A binder for this site on the Lcl C-terminal domain-containing protein from Vitreoscilla filiformis faced a mixed chemical problem. Valines, tyrosines and a tryptophan offered greasy surface to cover, but they lay among acidic side chains and backbone groups that are costly to take out of water without a polar partner.

The target sequence: MMHGAAMLVLLGGGFGGTAQVQAQDTAQATPLKRYVYVAGGAQVKDTRTGLTWQRCSVGQVWRQRTCVGEPTKLRYDDAIALAEQTPGWRLPQVYELVSLVDYSRYDPAIDLKAFPTTPAYYYWTATIVAEHPTYAWDVNFDSGDVTQSGLVQESYVRLVKASSTPPKR

The starting design, a 65-residue minibinder: MRKISPSMSMEDRQAVLIANIQELARNGEMTQEEAEKEVEKFDISDEAAKQMLMDFVENLFKRLQ

Predicted starting complex, target first:
């Protein structure tokens, strides 16, 4: 059973009812928990989007309940190849990666409890800039801005779980 | 502000939309209502993608106000 403590918290945070579980615990004031940890804590399901993410950046290892090690900056071609060599995982689209941005934070603009040890730097997306095809879209997690970087620049990678259902023809 | 053309993929057009909204909102040149209308102009059948774009707008403007 992989739902970790996160699922128990979700149960404690349900809507309806009153009281009980207070605290945070009044029914209407207790929204569902956004990030539910799975796979022994190495992955996180974002309940707002339905996406599942690796909690660690590429190059880090999930160990001791955190992301250990130096994340790896990759040129775009290498990032694409790495994702292709990681069955079940892919580079995110721009709008998917932006959904992780926490504008109440900066340096980095992300929830560090859900995504420990995230550098405040550019993260690649799966989308080439059509108007300038030697560039790809990335997200700068310093501020959460969508930007473009040349394919030979090195940026970090966060993988998102690939759909198990192929796109409809 | 970057232009969106029909020859772009939906993903590329969405990236341009997000980048434009971020730039204009930070410059005080776009209101939250205007940004929401820009998202609505996209014929987005993927409900999750549409919700992610609307959430992006809401979250961005909450911090600018």
């Amino acid at each position: 059973m992989m739902h970790g403590a996160a699922m128990l918290v979700l149960l404690g945070g349900g809507f309806g009812g009153t009281a009980q579980v207070q605290a945070q615990d009044t029914a209407q004031a207790t929204p569902l928990k956004r990030y539910v940890y799975v796979a022994g804590g190495a992955q996180v399901k974002d309940t707002r989007t339905g996406l599942t993410w690796q909690r660690c950046s590429v190059g880090q290892v999930w160990r001791q309940r955190t992301c250990v090690g130096e994340p790896t900056k990759l040129r775009y071609d290498d990032a694409i190849a790495l994702a292709e060599q990681t069955p079940g995982w892919r580079l995110p689209q721009v709008y998917e990666l932006v959904s992780l941005v926490d504008y109440s934070r900066y340096d980095p603009a992300i929830d560090l409890k859900a995504f420990p040890t995230t550098p405040a730097y550019y993260y690649w997306t799966a989308t080439i800039v059509a108007e300038h095809p030697t560039y790809a879209w990335d997200v700068n997690f310093d501020s959460g801005d969508v930007t473009q970087s040349g394919l030979v620049q090195e940026s970090y990678v966060r993988l998102v779980k690939a759909s198990s259902t192929p796109p409809k023809r | 502000m970057r232009k969106i053309s029909p020859s772009m993929s939906m993903e590329d057009r969405q990236a341009v939309l997000i980048a434009n909204i971020q730039e204009l909102a930070r410059n005080g040149e776009m209101t939250q209502e205007e940004a929401e209308k820009e998202v609505e102009k996209f014929d987005i059948s993927d409900e999750a993608a549409k919700q992610m774009l609307m959430d992006f707008v809401e979250n961005l403007f909450k911090r600018l106000q």

All structures and outcomes here were computed, not measured. The binder met the target mainly through its first and third helices. Each trial mutated the incumbent, the best design up to that point, and was compared with it.

## Trial 1: Positions 22 and 53

When it came to Gln22→Met + Leu53→Ser, predicted binding got far worse. In the binder's first helix, Gln22 had hydrogen-bonded to the target's Tyr103 and the backbone of Gly144 and Val146, while Leu53, in the third helix, only grazed the target's Tyr95. The variant had no reliable docked structure. Methionine cannot replace an amide's bonds, and serine may have weakened the binder's own packing, but the two effects could not be separated.

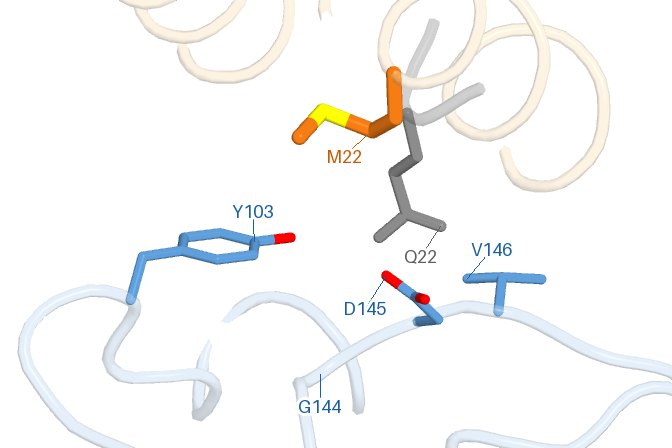
Gln22→Met, overlaid on the starting pose near Tyr103, Gly144, Asp145 and Val146, with the old side chain gray, the new one orange and target residues blue. Each close-up shows one of several predicted models, with close polar atoms joined by dashes; some don't hold up in repeat predictions, and the text doesn't count them.

## Trial 2: Positions 15 and 49

Introducing Ala15→Ile + Ala49→Met sharply lowered predicted binding. Ala15, in the first helix, had rested against the target's Val94 and Trp137, and Ala49, in the third, against its Tyr95. No convincing complex emerged. An alanine already touching the target may have little room to grow, so crowding at either position was plausible.

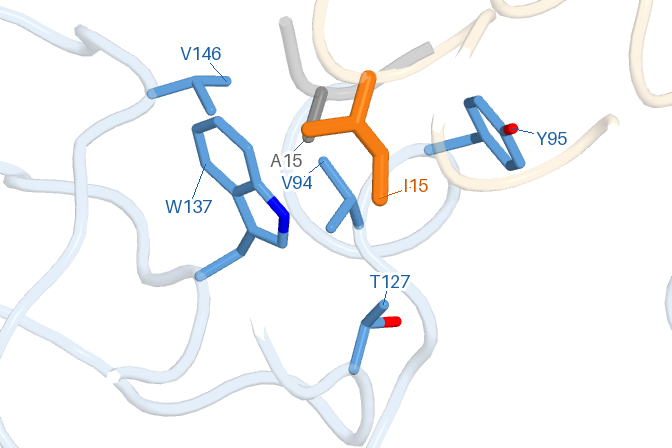
Ala15→Ile among the target's Val94, Tyr95, Trp137 and Val146.

## Trial 3: Position 63

The Arg63→Leu variant was predicted to bind about as strongly as the incumbent. Near the end of the third helix, arginine had lain against the target's Tyr103. Leucine kept that contact and also touched Ser104, suggesting that the positive charge was dispensable. The starting design stayed in place.

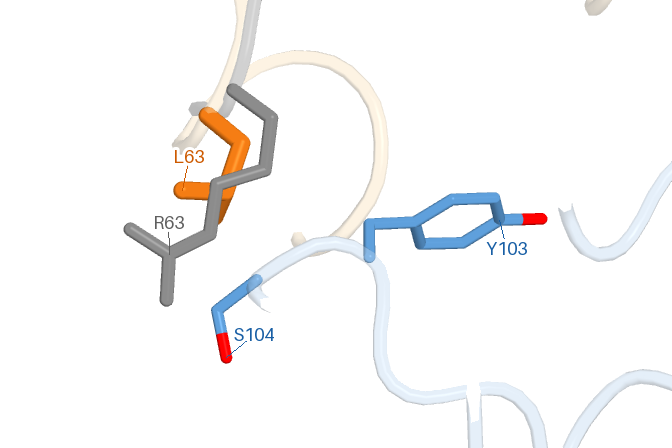
Arg63→Leu beside the target's Tyr103 and Ser104.

## Trial 4: Position 52

Next came Met52→Gln, which bound more weakly in the prediction. From the third helix, methionine had spread across the target's Thr49, Leu51, Tyr95, Glu96 and Ser99. Glutamine retained only Thr49 and Tyr95. The two side chains are similar in length, so the likely trouble was a polar amide on a patch better suited to methionine's nonpolar tip.

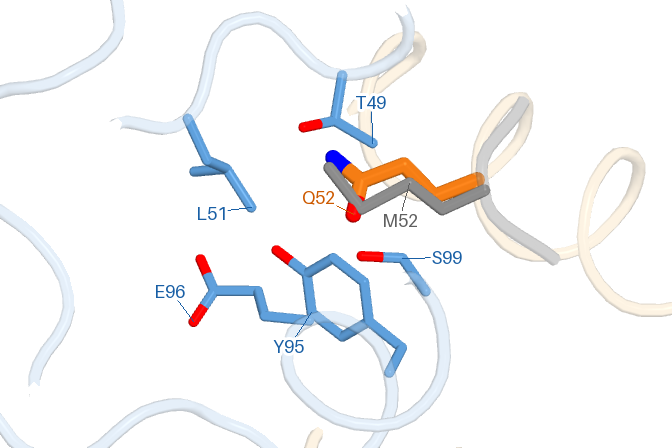
Met52→Gln with the target's Thr49, Leu51, Tyr95, Glu96 and Ser99.

## Trial 5: Positions 22 and 52

With Gln22→Lys + Met52→Thr, modelled binding got much worse. The pair replaced both the amide that bonded to the target's backbone and the methionine that reached from its Leu51 to Tyr95. Lysine might in principle have paired with the target's nearby Asp145, but the variant found no dependable pose. This trial alone could not assign the loss to either mutation.

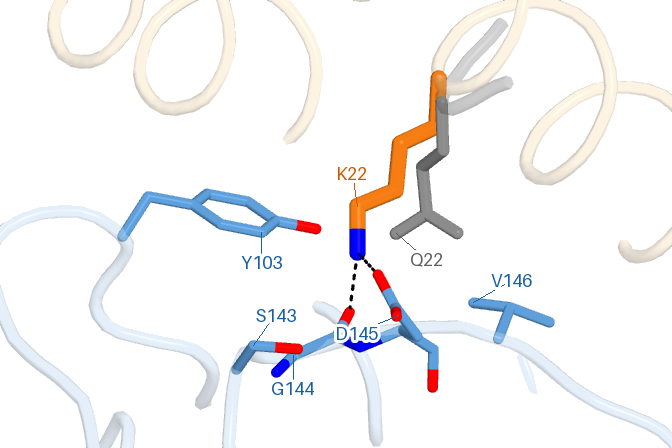
Gln22→Lys near the target's Tyr103, Gly144, Asp145 and Val146.

## Trial 6: Positions 46 and 53

Introducing Asp46→Glu + Leu53→Phe lowered computed binding drastically. Asp46, in a binder loop, and Leu53 had each only brushed the target's Tyr95, yet the variant could not be placed with confidence. Such faint contacts did not explain the result. Either mutation might have disturbed the binder's own shape.

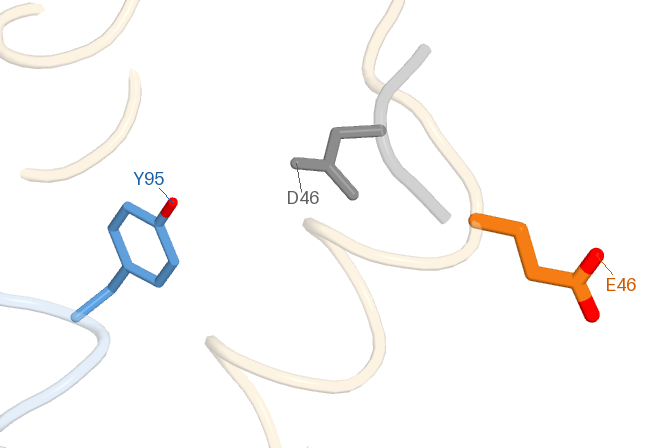
Asp46→Glu, overlaid on the starting pose beside the target's Tyr95.

## Trial 7: Position 15

The Ala15→Arg variant seemed, by prediction, to bind far less strongly than the incumbent. Alanine's methyl group had fitted against the target's Val94 and Trp137, and with arginine there was no credible complex. This time the position was tested alone. A long, charged side chain probably found neither room nor a suitable partner on that nonpolar surface.

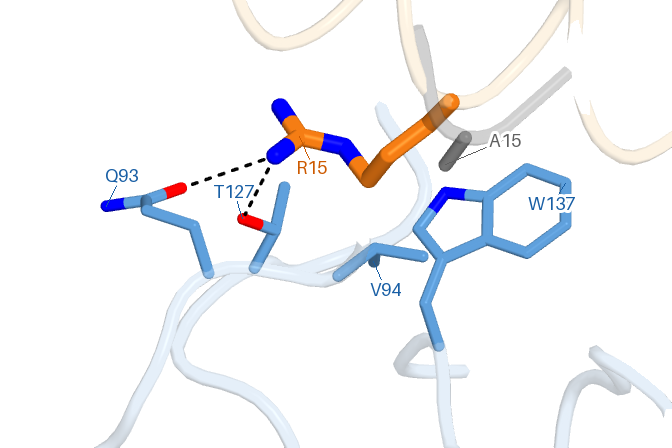
Ala15→Arg among the target's Gln93, Val94, Thr127 and Trp137.

## Trial 8: Positions 15 and 22

Ala15→Arg + Gln22→Tyr was evaluated, and its predicted binding was much weaker. Tyrosine put a bulky ring where glutamine had bonded to the target's Tyr103 and backbone, and again the docking was uncertain. Because Ala15→Arg had done the same by itself, this showed only that tyrosine offered no rescue.

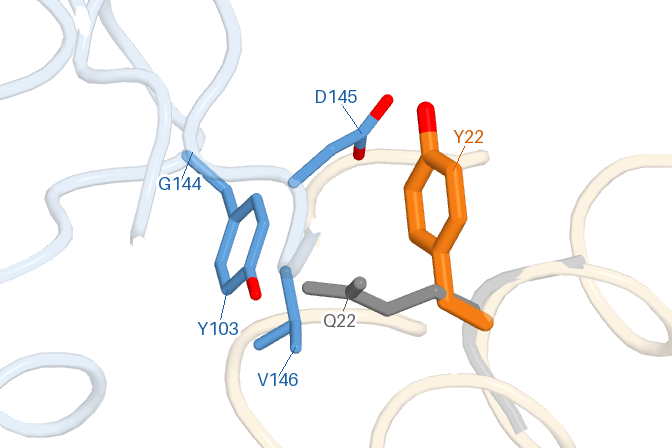
Gln22→Tyr, overlaid on the starting pose near the target's Tyr103, Gly144, Asp145 and Val146.

## Trial 9: Positions 15 and 49

As for Ala15→Phe + Ala49→Arg, expected binding got far worse, with no trustworthy pose. Phenylalanine is chemically a reasonable partner for the target's Val94 and Trp137, but it is much larger than alanine. Arginine likewise added bulk by the target's Tyr95. Neither could be blamed alone, although every enlargement of Ala15 was consistent with a shortage of space.

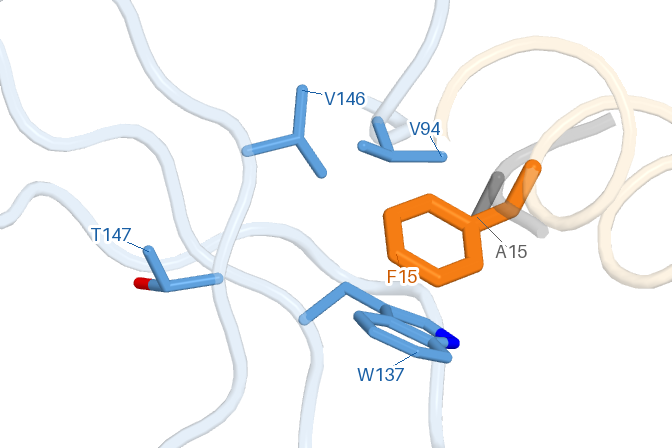
Ala15→Phe near the target's Val94, Trp137 and Val146.

## Trial 10: Position 12

Introducing Asp12→Glu raised predicted binding. In the first helix, aspartate had touched the target's Ala130 and hydrogen-bonded to its backbone and to Trp137. Glutamate preserved these interactions and added packing against Thr127, Val129 and Trp137.

The extra methylene apparently let the side chain lie along the target's loop while its carboxylate still reached the same partners. Glutamate also tends to suit helices better than aspartate does. This variant became the incumbent.

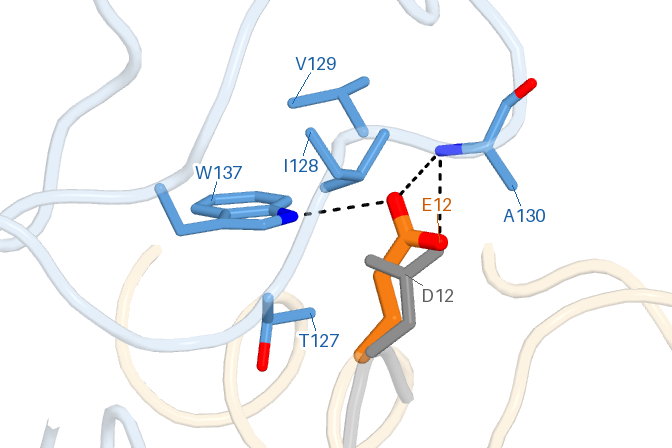
Asp12→Glu with the target's Thr127, Val129, Ala130 and Trp137.

## Trial 11: Position 8

The Met8→Tyr variant appeared to bind less strongly than the incumbent in the model. Methionine, in the loop before the first helix, had made only glancing contact with the target's Glu131. Tyrosine packed against that residue and hydrogen-bonded to it. The contacts therefore did not explain the decline, and a new hydrogen bond proved no guarantee of a better design.

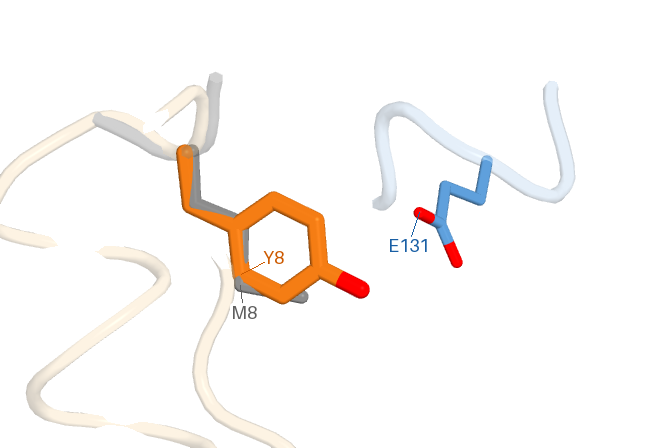
Met8→Tyr beside the target's Glu131.

## Trial 12: Position 63

Arg63→Gly gave a binder predicted to hold about as strongly as the incumbent. Arginine had been packing on the target's Tyr103 and bonding to its backbone, whereas glycine scarcely met Tyr103 and Ser104. Elsewhere, the binder's Arg26 gained a bond to the target's Ser143 backbone and contact with Asp145, and its Asn59 bonded to the target's Arg48, while Met52 lost the target's Leu51. These shifts may have offset the missing side chain. The mutation was not kept.

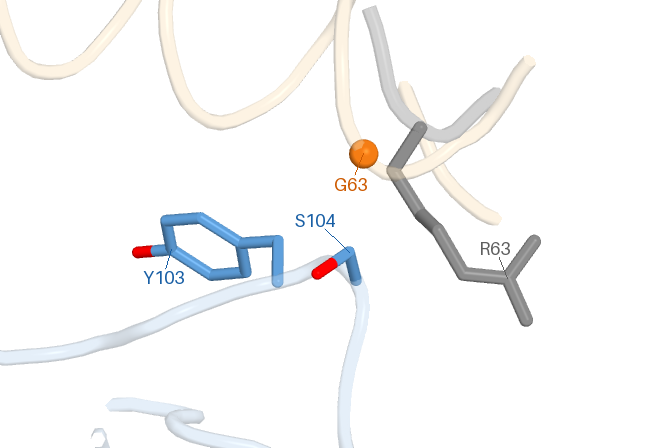
Arg63→Gly beside the target's Tyr103 and Ser104.

## Trial 13: Position 22

When it came to Gln22→Leu, predicted binding stayed about where it was. Leucine gave up glutamine's hydrogen bonds and instead packed against the target's Tyr103, Asp145 and Val146. The binder's Arg26 picked up a bond to the target's Ser143 backbone, and Glu12 lost its packing on the target's Ala130.

Nonpolar contact could apparently stand in for the amide, so lost hydrogen bonds alone were a poor explanation for the earlier pairs involving this position. The incumbent kept Gln22.

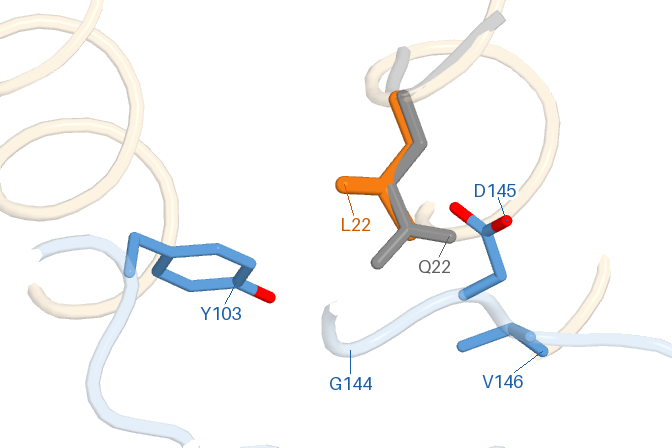
Gln22→Leu with the target's Tyr103, Gly144, Asp145 and Val146.

## Trial 14: Position 46

Introducing Asp46→Leu cut modelled binding severely and left no reliable pose. Aspartate's passing contact with the target's Tyr95 could not account for this. A short carboxylate just ahead of a helix often stabilizes its start by bonding to the backbone. Such a role would fit both this result and the earlier pair containing Asp46→Glu, but it remained an inference.

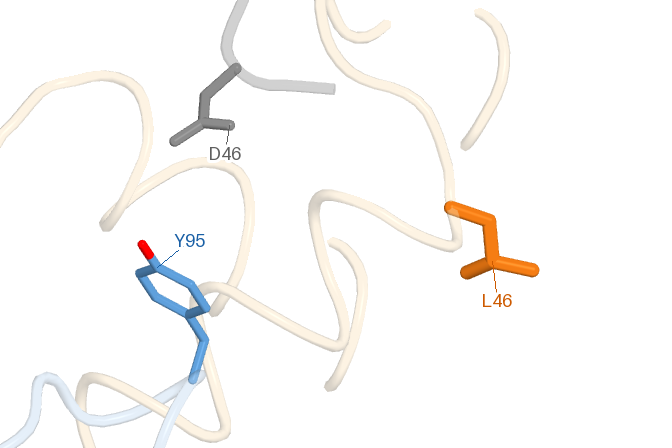
Asp46→Leu, overlaid on the incumbent's pose beside the target's Tyr95.

## Trial 15: Position 52

The Met52→Thr variant was expected to bind about as strongly as the incumbent. Methionine had covered the target's Thr49, Leu51, Tyr95 and Glu96, and threonine touched only Tyr95. Broad coverage thus seemed optional, and glutamine's earlier decline may have come from carrying a polar group farther into the patch. The result also cast suspicion on Lys22 in trial 5, although both earlier variants lacked Glu12. Methionine was retained.

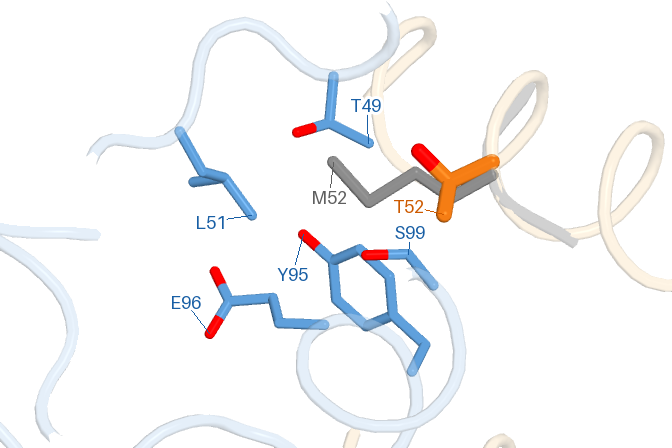
Met52→Thr with the target's Thr49, Leu51, Tyr95, Glu96 and Ser99.

## Trial 16: Positions 2 and 14

Arg2→Ile + Gln14→Tyr was evaluated, and this binder was predicted to bind more strongly than the incumbent. Both positions kept their partners: residue 2, in the N-terminal loop, lay on the target's Trp137, and residue 14, in the first helix, on its Tyr95. The binder's Ser5 also came to touch the target's Glu131, and Ser7 hydrogen-bonded to it.

Isoleucine and tyrosine plausibly gave those aromatic rings better nonpolar surfaces to lean on, and the loop may have settled more favorably. Neither mutation was tested alone, so the credit belonged to the pair. Both joined Glu12 in the new incumbent.

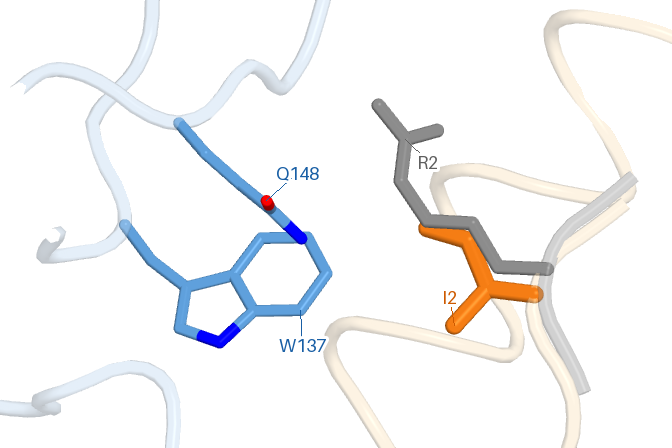
Arg2→Ile near the target's Trp137 and Gln148.

## Trial 17: Positions 43 and 49

With Asp43→Gly + Ala49→Val, computed binding stayed roughly level. Position 43, in a binder loop, had no lasting target contact before or after. Valine touched the target's Tyr95 as alanine had, while the binder's Met52 lost contact with the target's Leu51, Glu96 and Ser99. Position 49 seemed to accept modest growth, at least in this pair, but neither mutation was carried forward.

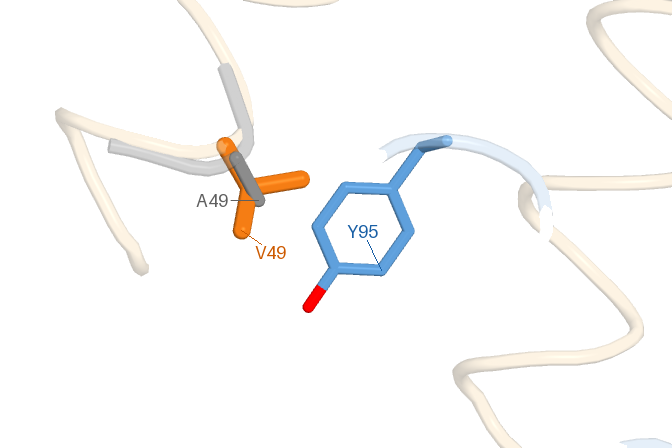
Ala49→Val beside the target's Tyr95.

## Trial 18: Positions 55 and 56

Introducing Asp55→Ser + Phe56→Val lowered predicted binding. Both lay in the third helix, where position 55 only skimmed the target's Arg48 either way. Phenylalanine had packed on the target's Val98 and Tyr103, while valine touched Val98 and Ser99 and no longer reached Tyr103.

The binder's Asn59 gained a bond to the target's Val101 backbone, but Met52 lost the target's Ser99, and Arg63 lost its bonds to the backbone of the target's Tyr103 and Arg105. Removing the aromatic ring was a plausible cause, though removing the negative charge near Arg48 could have contributed.

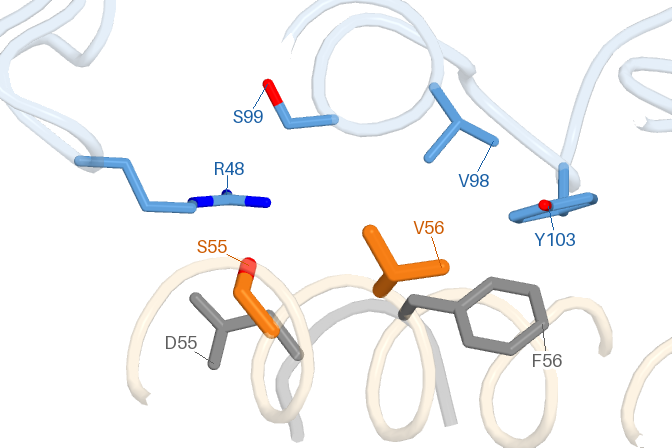
Asp55→Ser + Phe56→Val with the target's Arg48, Val98, Ser99 and Tyr103.

## Trial 19: Position 63

The Arg63→Glu variant seemed to bind about as strongly as the incumbent in the prediction. Arginine had by now been packing on the target's Tyr103 and Tyr106, with hydrogen bonds to Tyr106 and the backbone of Tyr103, Arg105 and Ser143. Glutamate merely rested against Tyr103 and Ser104, and the binder's Met52 lost the target's Ser99. As with leucine and glycine, little changed overall, suggesting that arginine's elaborate network added little net benefit. The incumbent stood.

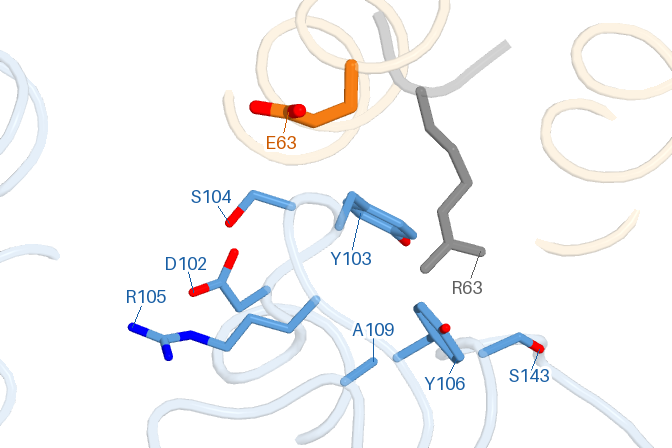
Arg63→Glu near the target's Tyr103, Ser104, Arg105 and Tyr106.

## What this target wants

The best design came from trial 16 and carried Arg2→Ile + Asp12→Glu + Gln14→Tyr. Its interface was modelled with confidence, and its predicted binding was far better than that of the starting design.

Its sequence: MIKISPSMSMEERYAVLIANIQELARNGEMTQEEAEKEVEKFDISDEAAKQMLMDFVENLFKRLQ

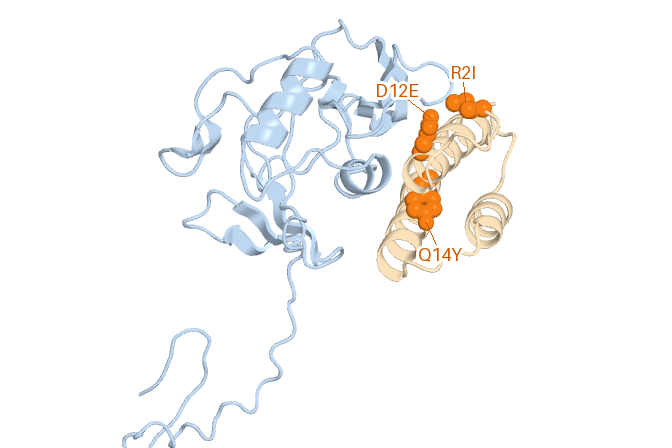
The final complex, with the target pale blue, the binder pale orange and the side chains that differ from the start as orange spheres.

The predictions favored a first helix fitted closely to the target's Val94, Tyr95, Trp137 and Val146. That meant a small alanine at binder position 15, and a glutamate at 12 to combine packing with hydrogen bonds to the target's Trp137 and Ala130 backbone. Isoleucine at 2 and tyrosine at 14 were favored together, each against an aromatic ring. The binder's Val16, Ile18 and Ala19 supplied further nonpolar contact, and its Arg26 formed a salt bridge with the target's Asp145, though none of these was varied.

On the third helix, the predictions supported keeping Phe56 against the target's Val98 and Tyr103, on the evidence of a paired change. They allowed methionine or threonine at binder position 52, alanine or valine at 49, and wide freedom at 63. Position 22, back on the first helix, accepted glutamine or leucine.

The predictions argued against bulk at binder position 15, glutamine at 52, tyrosine at 8 and replacing Asp46, and paired changes counselled caution at Leu53. Overall, they favored closer nonpolar fit around the target's aromatic rings over simply collecting hydrogen bonds.